User: The target is chagasin from Hyphomicrobiales: MGFMLRGAIVLAVLLGSHATAQDALRLKLGASASVRLPETPSTGYSWRIDEGASKGLDLIGIADRGHTPGKPLPGAPGVHVWSIRAQKLGQASIRFVYQRPWEPASAETREIRIEIFR

The starting binder is a nanobody: QVQLQESGGGLVQAGGSLRLSCAASGNTFSINLMGWYRQAPGKERELVASIFSDGDTDYADSVKGRFTISRDNAKNTVYLQMNSLKPEDTAVYYCAANSLGRGIVVLNDPGSYDYWGQGTQVTVSS

Structure prediction before any mutation:
């Protein structure tokens, strides 16, 4: 019970309340986008893509650009960066999970829906 | 907090080359993606090339194979080498950058960029 309160609930609430405009992306075929998700690697947490929970990944090209540091201060958050290229028409969704590699449960999830049009 | 200064524009004959530079100053630690846009008279501003801080690049189809974007992170400077120039490349070229605070950036959408240079004219004569 006490471990459920370590930041996970706060992160989920913040995502649920503020992510609706950023949950959907419309890309023209051949266009590219960059997704940036805040992370603090010093806590052991990092973002990754859950391919099993994602859909339509064959319609897009995804490249993991790694962590970009923020302010030059110890423990300051940065972002995890991906690039996405629209390769085929249709709809895709990407499920992101914020997780420590040694823990099975994620602290946070995010989904971005992508509509690729002509 | 970030200023972009462009240089290298000018007049060149078709088939010729130019190299544009864009130096960033100020709080550059927040800059991950930089790029070049261009705007010809009567047309919308369009993406030419972009580059991430890790060196990955993206190009408009109309310039692939002719233009090369590169980046010197130590100097906070981005370059655009433009070879085999055509009259259709005539435009004002703008340097652009965005901050880490944007969760989703569409590389060809000018609204995705926080900082812009003043622009430099490139004119390609036939």
């Amino acid at each position: 019970m006490g471990f459920m309160l370590r930041g996970a609930i706060v992160l989920a609430v913040l995502l649920g309340s503020h992510a609706t405009a950023q949950d959907a992306l419309r890309l023209k075929l051949g266009a590219s986008a960059s997704v940036r998700l805040p992370e603090t690697p010093s806590t052991g947490y990092s973002w990754r893509i859950d391919e099993g929970a994602s859909k339509g990944l064959d319609l897009i090209g995804i490249a993991d650009r790694g962590h970009t540091p923020g302010k030059p201060l110890p423990g300051a958050p940065g972002v995890h960066v991906w690039s996405i290229r629209a390769q085929k028409l249709g709809q895709a969704s990407i499920r992101f999970v914020y997780q420590r590699p040694w823990e099975p449960a994620s602290a946070e999830t995010r989904e971005i829906r992508i509509e690729i049009f002509r | 907090q970030v200023q972009l200064q462009e240089s290298g524009g000018g007049l060149v004959q078709a088939g010729g080359s130019l190299r544009l530079s864009c130096a960033a100053s100020g709080n550059t630690f927040s800059i991950n993606l930089m790029g070049w846009y261009r705007q010809a008279p009567g047309k919308e501003r369009e993406l030419v090339a972009s580059i991430f801080s890790d060196g990955d690049t993206d190009y408009a189809d109309s310039v692939k194979g002719r233009f090369t974007i590169s980046r010197d992170n130590a100097k906070n400077t981005v370059y655009l080498q433009m070879n085999s120039l055509k009259p259709e490349d005539t435009a004002v070229y703008y340097c652009a950058a965005n901050s880490l605070g944007r969760g989703i950036v569409v590389l060809n959408d000018p609204g995705s960029y926080d900082y812009w240079g003043q622009g430099t004219q490139v004119t390609v004569s036939s």

Where does it sit?

Advisor: Its CDR3 loop pairs backbone to backbone with a target strand at Ser32, Ser34 and Arg36. CDR2 covers target Arg65, and CDR1 reaches target Thr68 through Pro72. Numbering is sequential along each chain, not an antibody scheme. All structures and binding effects here are computed rather than measured.

User: What does Phe29Lys do in the binder?

Advisor: Phe29 in CDR1 rests against the target's Gly70, Lys71 and Pro72 loop. The mutation is predicted to impair binding severely. No reliable pose emerges, though a flexible cation near target Lys71 is plausibly a poor substitute for an aromatic ring. The start remains the reference, the best design so far, on which each new one is built.

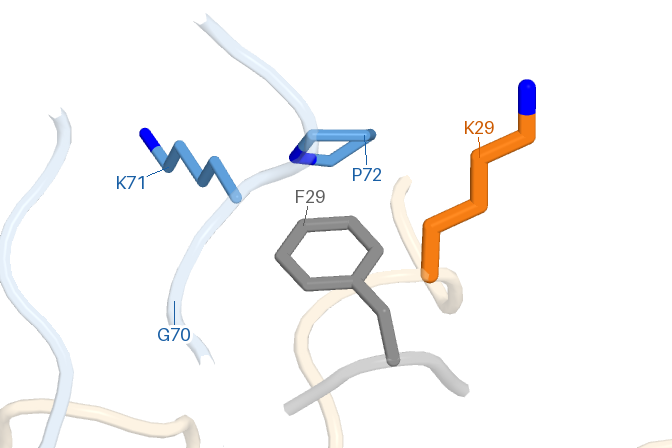
Phe29Lys beside target Gly70, Lys71 and Pro72, with the old side chain gray, the new one orange and target residues blue. In every panel, a dashed line is a polar contact in that particular model; the text counts only contacts that most of the models share.

User: And Ile104His?

Advisor: Ile104 in CDR3 nestles against target Leu25 and Ile112. Histidine is predicted to impair binding greatly. Its placement is uncertain, but a polar ring probably suits this hydrophobic patch badly.

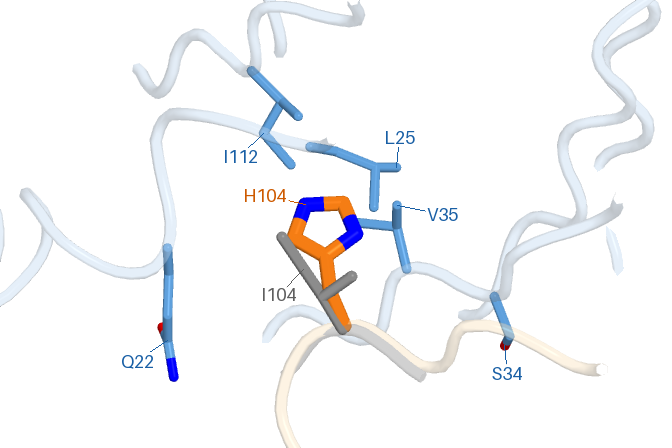
Ile104His laid onto the reference pose, near target Leu25, Val35 and Ile112.

User: What about Asn32Leu with Asn108Trp?

Advisor: Asn32 in CDR1 hydrogen-bonds to target Thr68, while Asn108 in CDR3 grazes target Ala31. Together the mutations are predicted to impair binding sharply. With no dependable pose, either the lost polar group or the added bulk could be responsible.

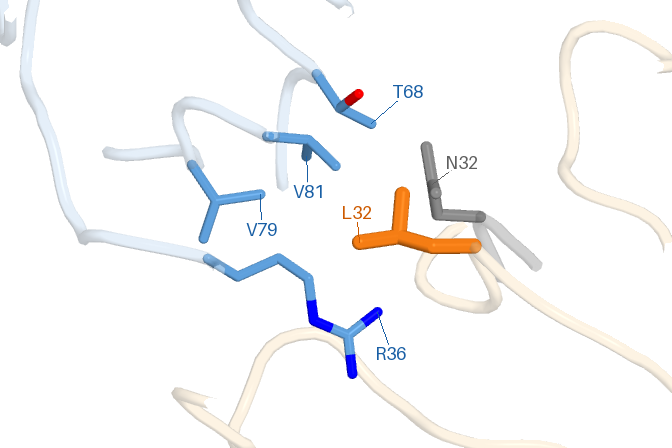
Asn32Leu among target Arg36, Thr68, Val79 and Val81.

User: How do Asn98Met, Gly103His and Val106Ala fare?

Advisor: In CDR3, Asn98 and the Gly103 backbone hydrogen-bond to target Arg36, and Val106 contacts target Leu27. Predicted binding is about unchanged, so the reference stays. Met98 has no lasting contact and Ala106 only faint ones, but His103 keeps the backbone pairing and adds target Leu37, Pro38 and Arg110. The binder shifts, losing Phe29's loop contacts and gaining salt bridges to target Lys28 and Arg36. Gains and losses may cancel.

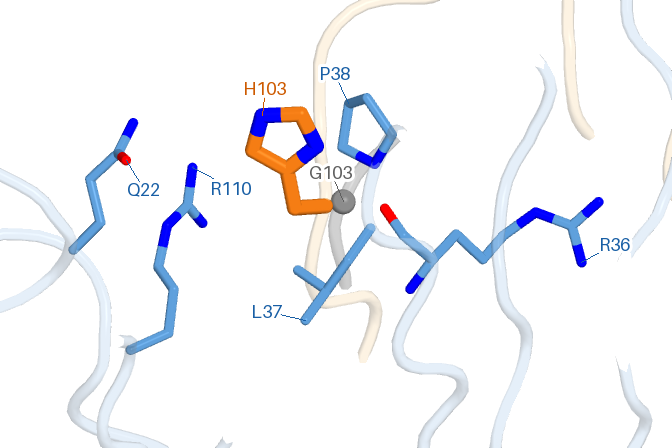
Gly103His with target Arg36, Leu37, Pro38 and Arg110.

User: And Asn32Thr with Gly103Thr?

Advisor: Asn32 bonds to target Thr68, and Gly103 to the backbone of target Arg36. This design is predicted to leave binding much the same. Thr32 bonds to target Arg36 and touches Thr68 and Val81, while binder Leu100 loses Thr68. Thr103 preserves the pairing, which apparently does not require glycine.

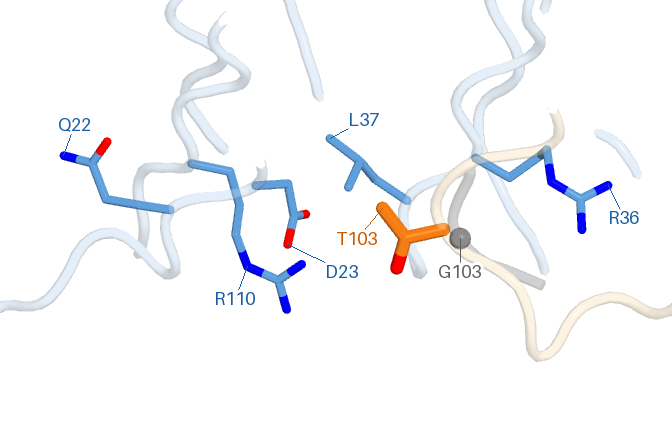
Gly103Thr near target Arg36, Leu37 and Arg110.

User: What happens with Asp54Gln and Arg102Trp?

Advisor: Asp54 in CDR2 forms a salt bridge with target Arg65, and the Arg102 backbone in CDR3 bonds to target Arg36. The pair is predicted to impair binding heavily. Gln54 hydrogen-bonds to the target's Arg65 backbone and Thr68, and Trp102 lies against Pro38. Binder Asn32 and Leu100 lose target Thr68, and Phe29 loses Pro72. The new contacts probably cannot replace the original links to both arginines.

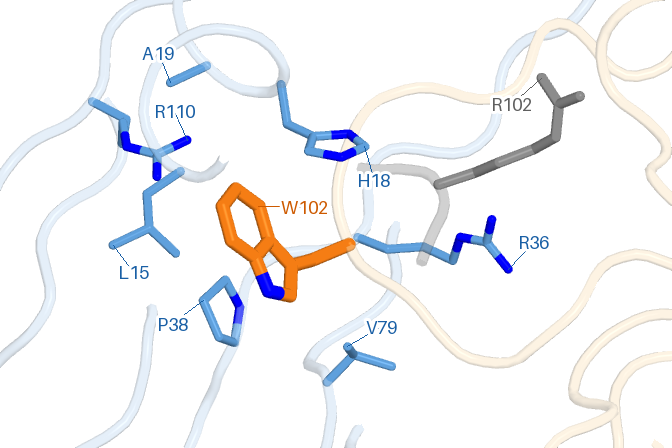
Arg102Trp near target Arg36, Pro38 and Val79, with the old binder laid onto the new pose.

User: What about Phe29Tyr, Leu100Val and Arg102Phe?

Advisor: Phe29 meets the target loop, Leu100 in CDR3 covers target Thr68 and Val79, and Arg102's backbone bonds to target Arg36. Predicted binding is strongly impaired. Tyr29 keeps the loop contacts, Val100 reaches only Val79, and Phe102 trades the bond for packing against target Pro38 and Val79. Binder Asn32 gains a bond to Arg36, but Phe52 loses target Ser83 and Asp54 its salt bridge, so the cost may extend into CDR2.

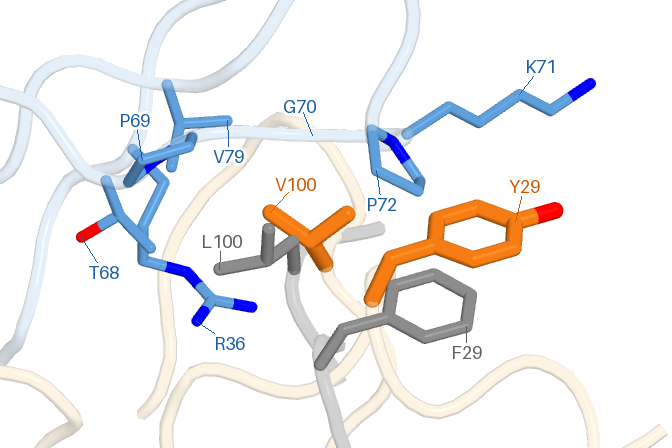
Phe29Tyr and Leu100Val beside target Thr68 through Pro72 and Val79.

User: And Phe52Asp, Asp54Val and Val106Tyr?

Advisor: Phe52 in CDR2 lies over target Ser34, Arg65 and Ser83, Asp54 pairs with Arg65, and Val106 touches target Leu27. These mutations are predicted to impair binding drastically, leaving no trustworthy pose. Lost aromatic packing, a lost salt bridge and crowding near Leu27 are all possible causes.

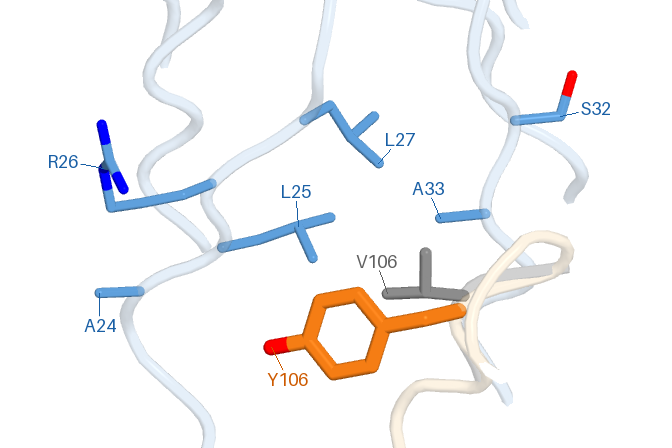
Val106Tyr laid onto the reference pose, near target Leu25, Leu27 and Ala33.

User: How about Phe52Leu with Leu100Tyr?

Advisor: Phe52 covers the surface around target Arg65, and Leu100 meets target Thr68 and Val79. The prediction is a large impairment of binding. The pose is unresolved, but both replacements can still make hydrophobic contacts, suggesting that shape matters at one or both sites.

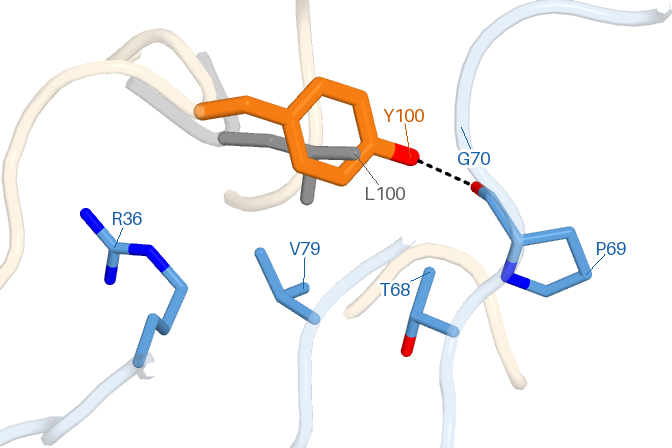
Leu100Tyr near target Arg36, Thr68 and Val79.

User: What do Asn32Asp, Gly103Ala and Asn108Asp do?

Advisor: Asn32 bonds to target Thr68, Gly103 pairs with target Arg36, and Asn108 brushes target Ala31. This design is predicted to improve binding and becomes the reference. Asp32 forms a salt bridge with Arg36, Ala103 and Asp108 keep their predecessors' contacts, and Phe29 loses target Gly70. The charge pair is a likely contributor, and alanine may steady the strand, but no mutation is isolated.

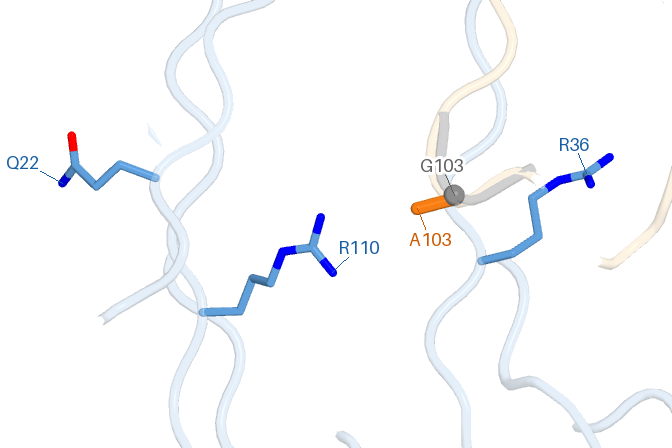
Gly103Ala with target Gln22, Arg36 and Arg110.

User: And Asn98Glu on that reference?

Advisor: Asn98 hydrogen-bonds to target Arg36. Glutamate is predicted to impair binding and is not kept. It forms a salt bridge with Arg36, which binder Leu100 now touches, but Ser99 loses its backbone bond to that arginine and Ile104 loses target Asp23. Another acid may disturb an arginine already paired with binder Asp32.

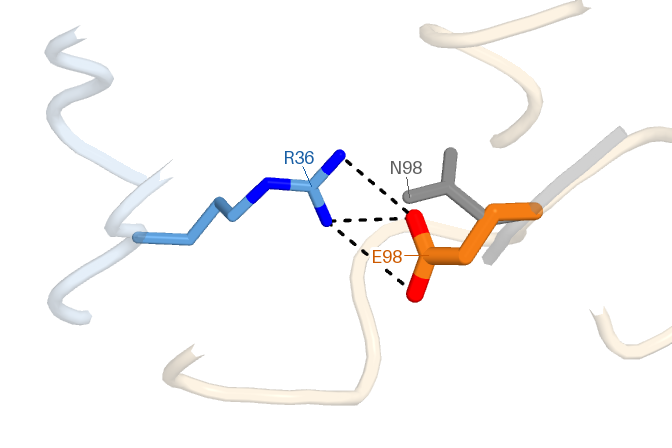
Asn98Glu beside target Arg36.

User: What about Ser99Tyr?

Advisor: Ser99 in CDR3 bonds to target Arg36 through its backbone. No appreciable change in binding is predicted, and serine stays. Tyr99 keeps that bond and adds nothing, presumably because its ring points away from the target.

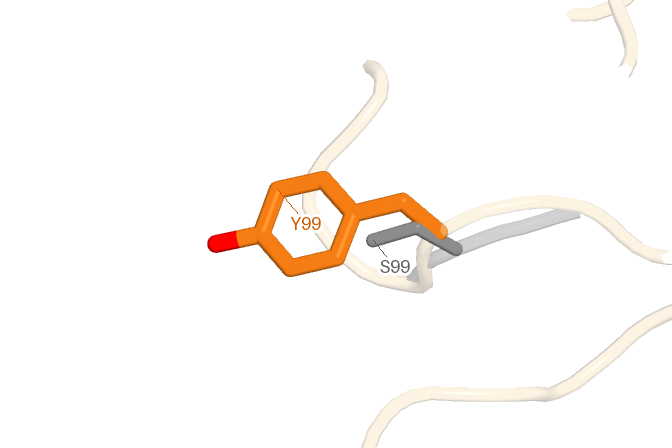
Ser99Tyr, with no target residue close enough to draw.

User: And Ser99Asp with Val105Thr?

Advisor: Ser99 has that backbone bond, while Val105 in CDR3 pairs with target Ser34 and leans on Arg36. The combination is predicted to improve binding, making it the reference. Thr105 retains the pairing and hydrogen-bonds to Arg36, which Asp99 only skims. Threonine's hydroxyl on a valine-like shape probably suits the arginine, though the added negative charge may also help.

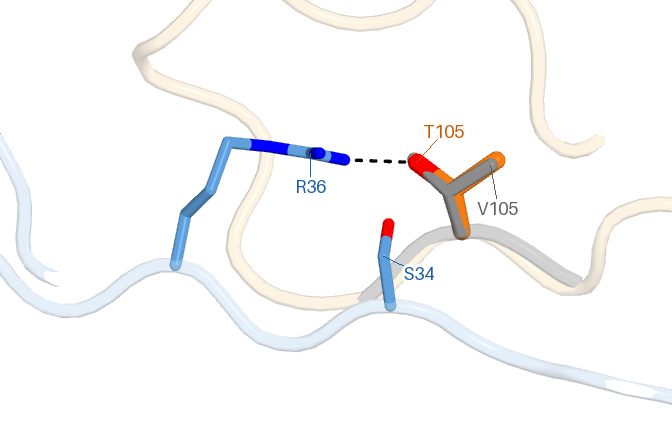
Val105Thr beside target Ser34 and Arg36.

User: How do Asp54Leu, Asp99Phe and Thr105Gly fare?

Advisor: Asp54 pairs with target Arg65, Asp99 skims target Arg36, and Thr105 bonds to target Ser34 and Arg36. The design is predicted to impair binding severely. Leu54 and Phe99 make only glancing contacts, and Gly105 holds Ser34 but loses Arg36. Removing polar partners from both arginines is the likely cost.

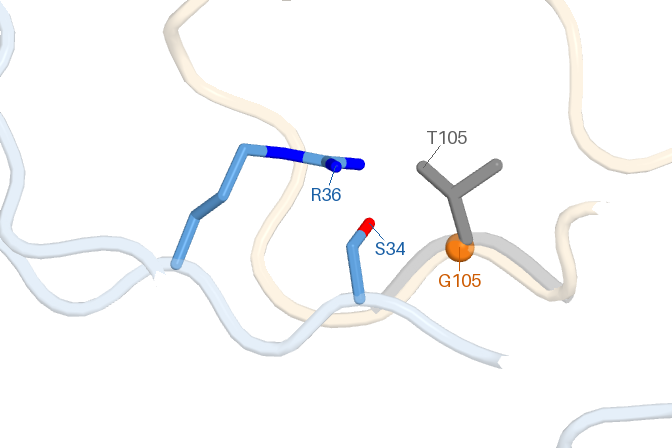
Thr105Gly beside target Ser34 and Arg36.

User: What does Ala103Asn do?

Advisor: Ala103 pairs with the backbone of target Arg36. Asparagine here is predicted to impair binding. The pairing persists, so the contacts do not explain the loss.

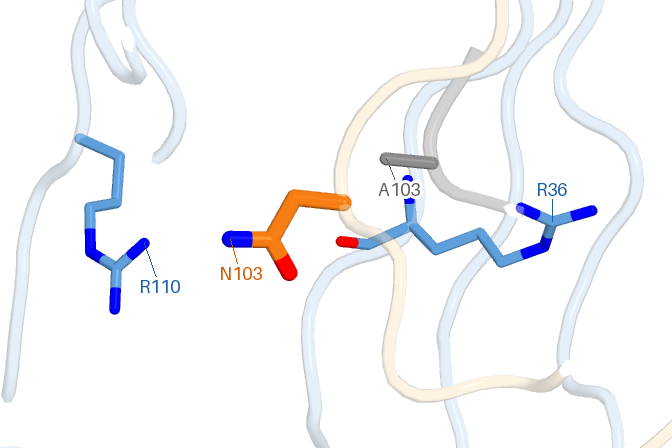
Ala103Asn near target Arg36 and Arg110.

User: And Val106Trp?

Advisor: Val106 sits against target Leu27. The mutation is predicted to impair binding. Trp106 instead contacts target Leu25 and bonds to the Arg26 backbone, while binder Ile104 loses target Ile112. The large ring seems to unsettle neighbouring packing.

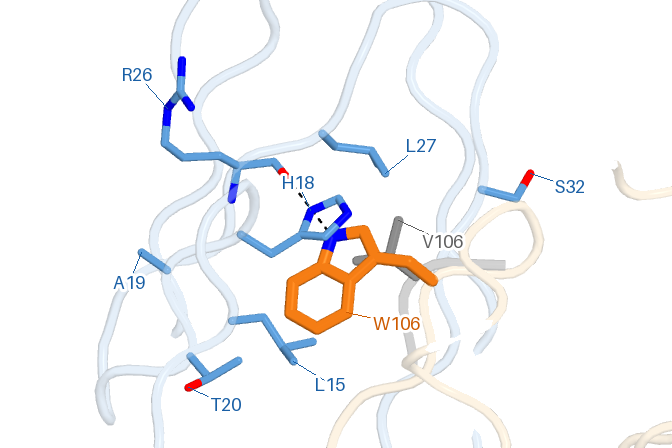
Val106Trp near target Arg26, Leu27 and Ser32.

User: What about Leu100Ser with Ala103Tyr?

Advisor: Leu100 lies by target Thr68 and Val79, and Ala103 pairs with target Arg36. Binding is predicted to be greatly impaired. Ser100 merely brushes target Lys71, while Tyr103 keeps the pairing and adds target Pro38 and Arg110. The binder shifts: Phe52 and Asp54 move from target Arg65 to Arg36, and Thr105 loses its bond to Arg36. Lost packing and added bulk may together drive that rearrangement.

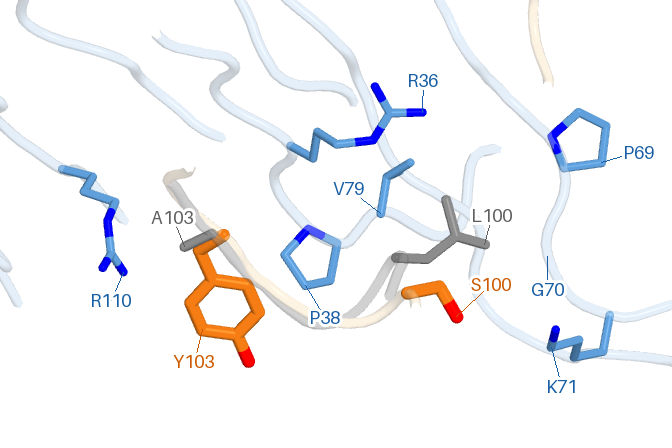
Ala103Tyr and Leu100Ser among target Arg36, Pro38, Lys71, Val79 and Arg110.

User: And Leu33Phe?

Advisor: Leu33 in CDR1 lightly touches target Ser34 and Arg36. Phenylalanine is predicted to improve binding and is carried forward, although it makes no consistent target contact. Binder Asp54 gains packing against target Arg65 as Asp56 loses it, Phe29 loses target Lys71, and Phe52 loses target Ser34. These contacts do not explain the gain; the ring might support the binder's own loops.

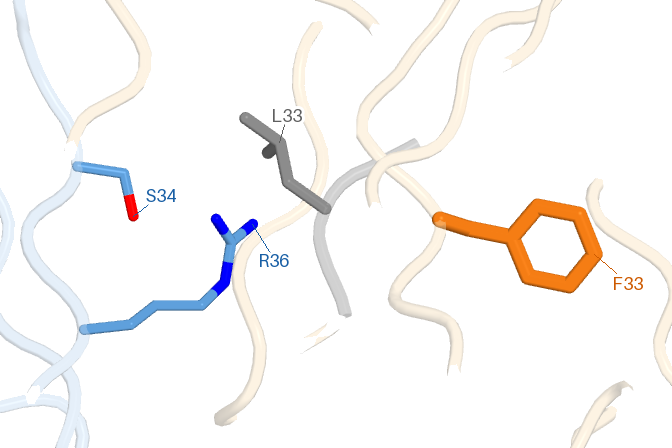
Leu33Phe near target Ser34 and Arg36.

User: Which design is best overall?

Advisor: The one carrying Asn32Asp, Leu33Phe, Ser99Asp, Gly103Ala, Val105Thr and Asn108Asp. Together they are predicted to improve binding greatly over the start, with a confidently modelled interface.

Its sequence is: QVQLQESGGGLVQAGGSLRLSCAASGNTFSIDFMGWYRQAPGKERELVASIFSDGDTDYADSVKGRFTISRDNAKNTVYLQMNSLKPEDTAVYYCAANDLGRAITVLDDPGSYDYWGQGTQVTVSS

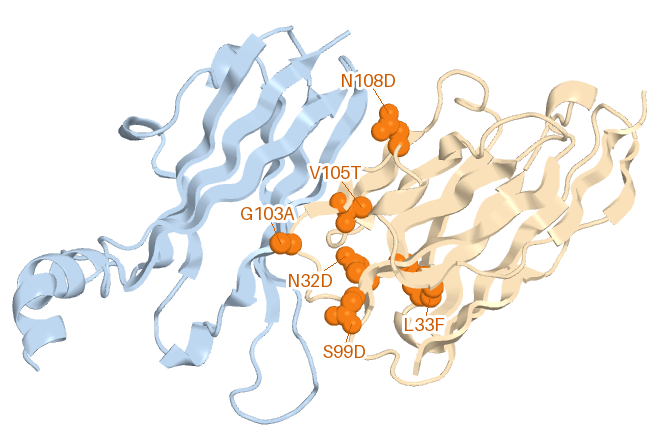
The whole final complex, with the target pale blue, the binder pale orange and side chains that differ from the start as orange spheres.

User: What does this target want from a binder?

Advisor: The predictions favor a CDR3 strand whose backbone at 103, 105 and 107 pairs with target Arg36, Ser34 and Ser32. Along it, they favor a small alanine at 103, threonine at 105, and the aliphatic Ile104, Val106 and Leu107, although Ile104 is not a main contact in the final model and Leu107 is never varied.

They also favor well-placed partners for the target's arginines: binder Asp32 and Thr105 for Arg36, and Asp54, Asp56 and the Phe52 ring for Arg65. Binder Asp58 pairs with target Arg85, but like Asp56 it is untested. In CDR1, phenylalanine is preferred at 29, against target Pro72, and at 33, where its effect seems indirect.

Single mutations argue against lysine at 29, glutamate at 98 alongside Asp32, asparagine at 103, histidine at 104 and tryptophan at 106. Every design replacing binder Phe52, Asp54, Leu100 or Arg102 is predicted to bind far worse, though always with other mutations present. The predictions therefore favor keeping those residues and avoiding new contacts that displace the ones around target Arg36 and Arg65.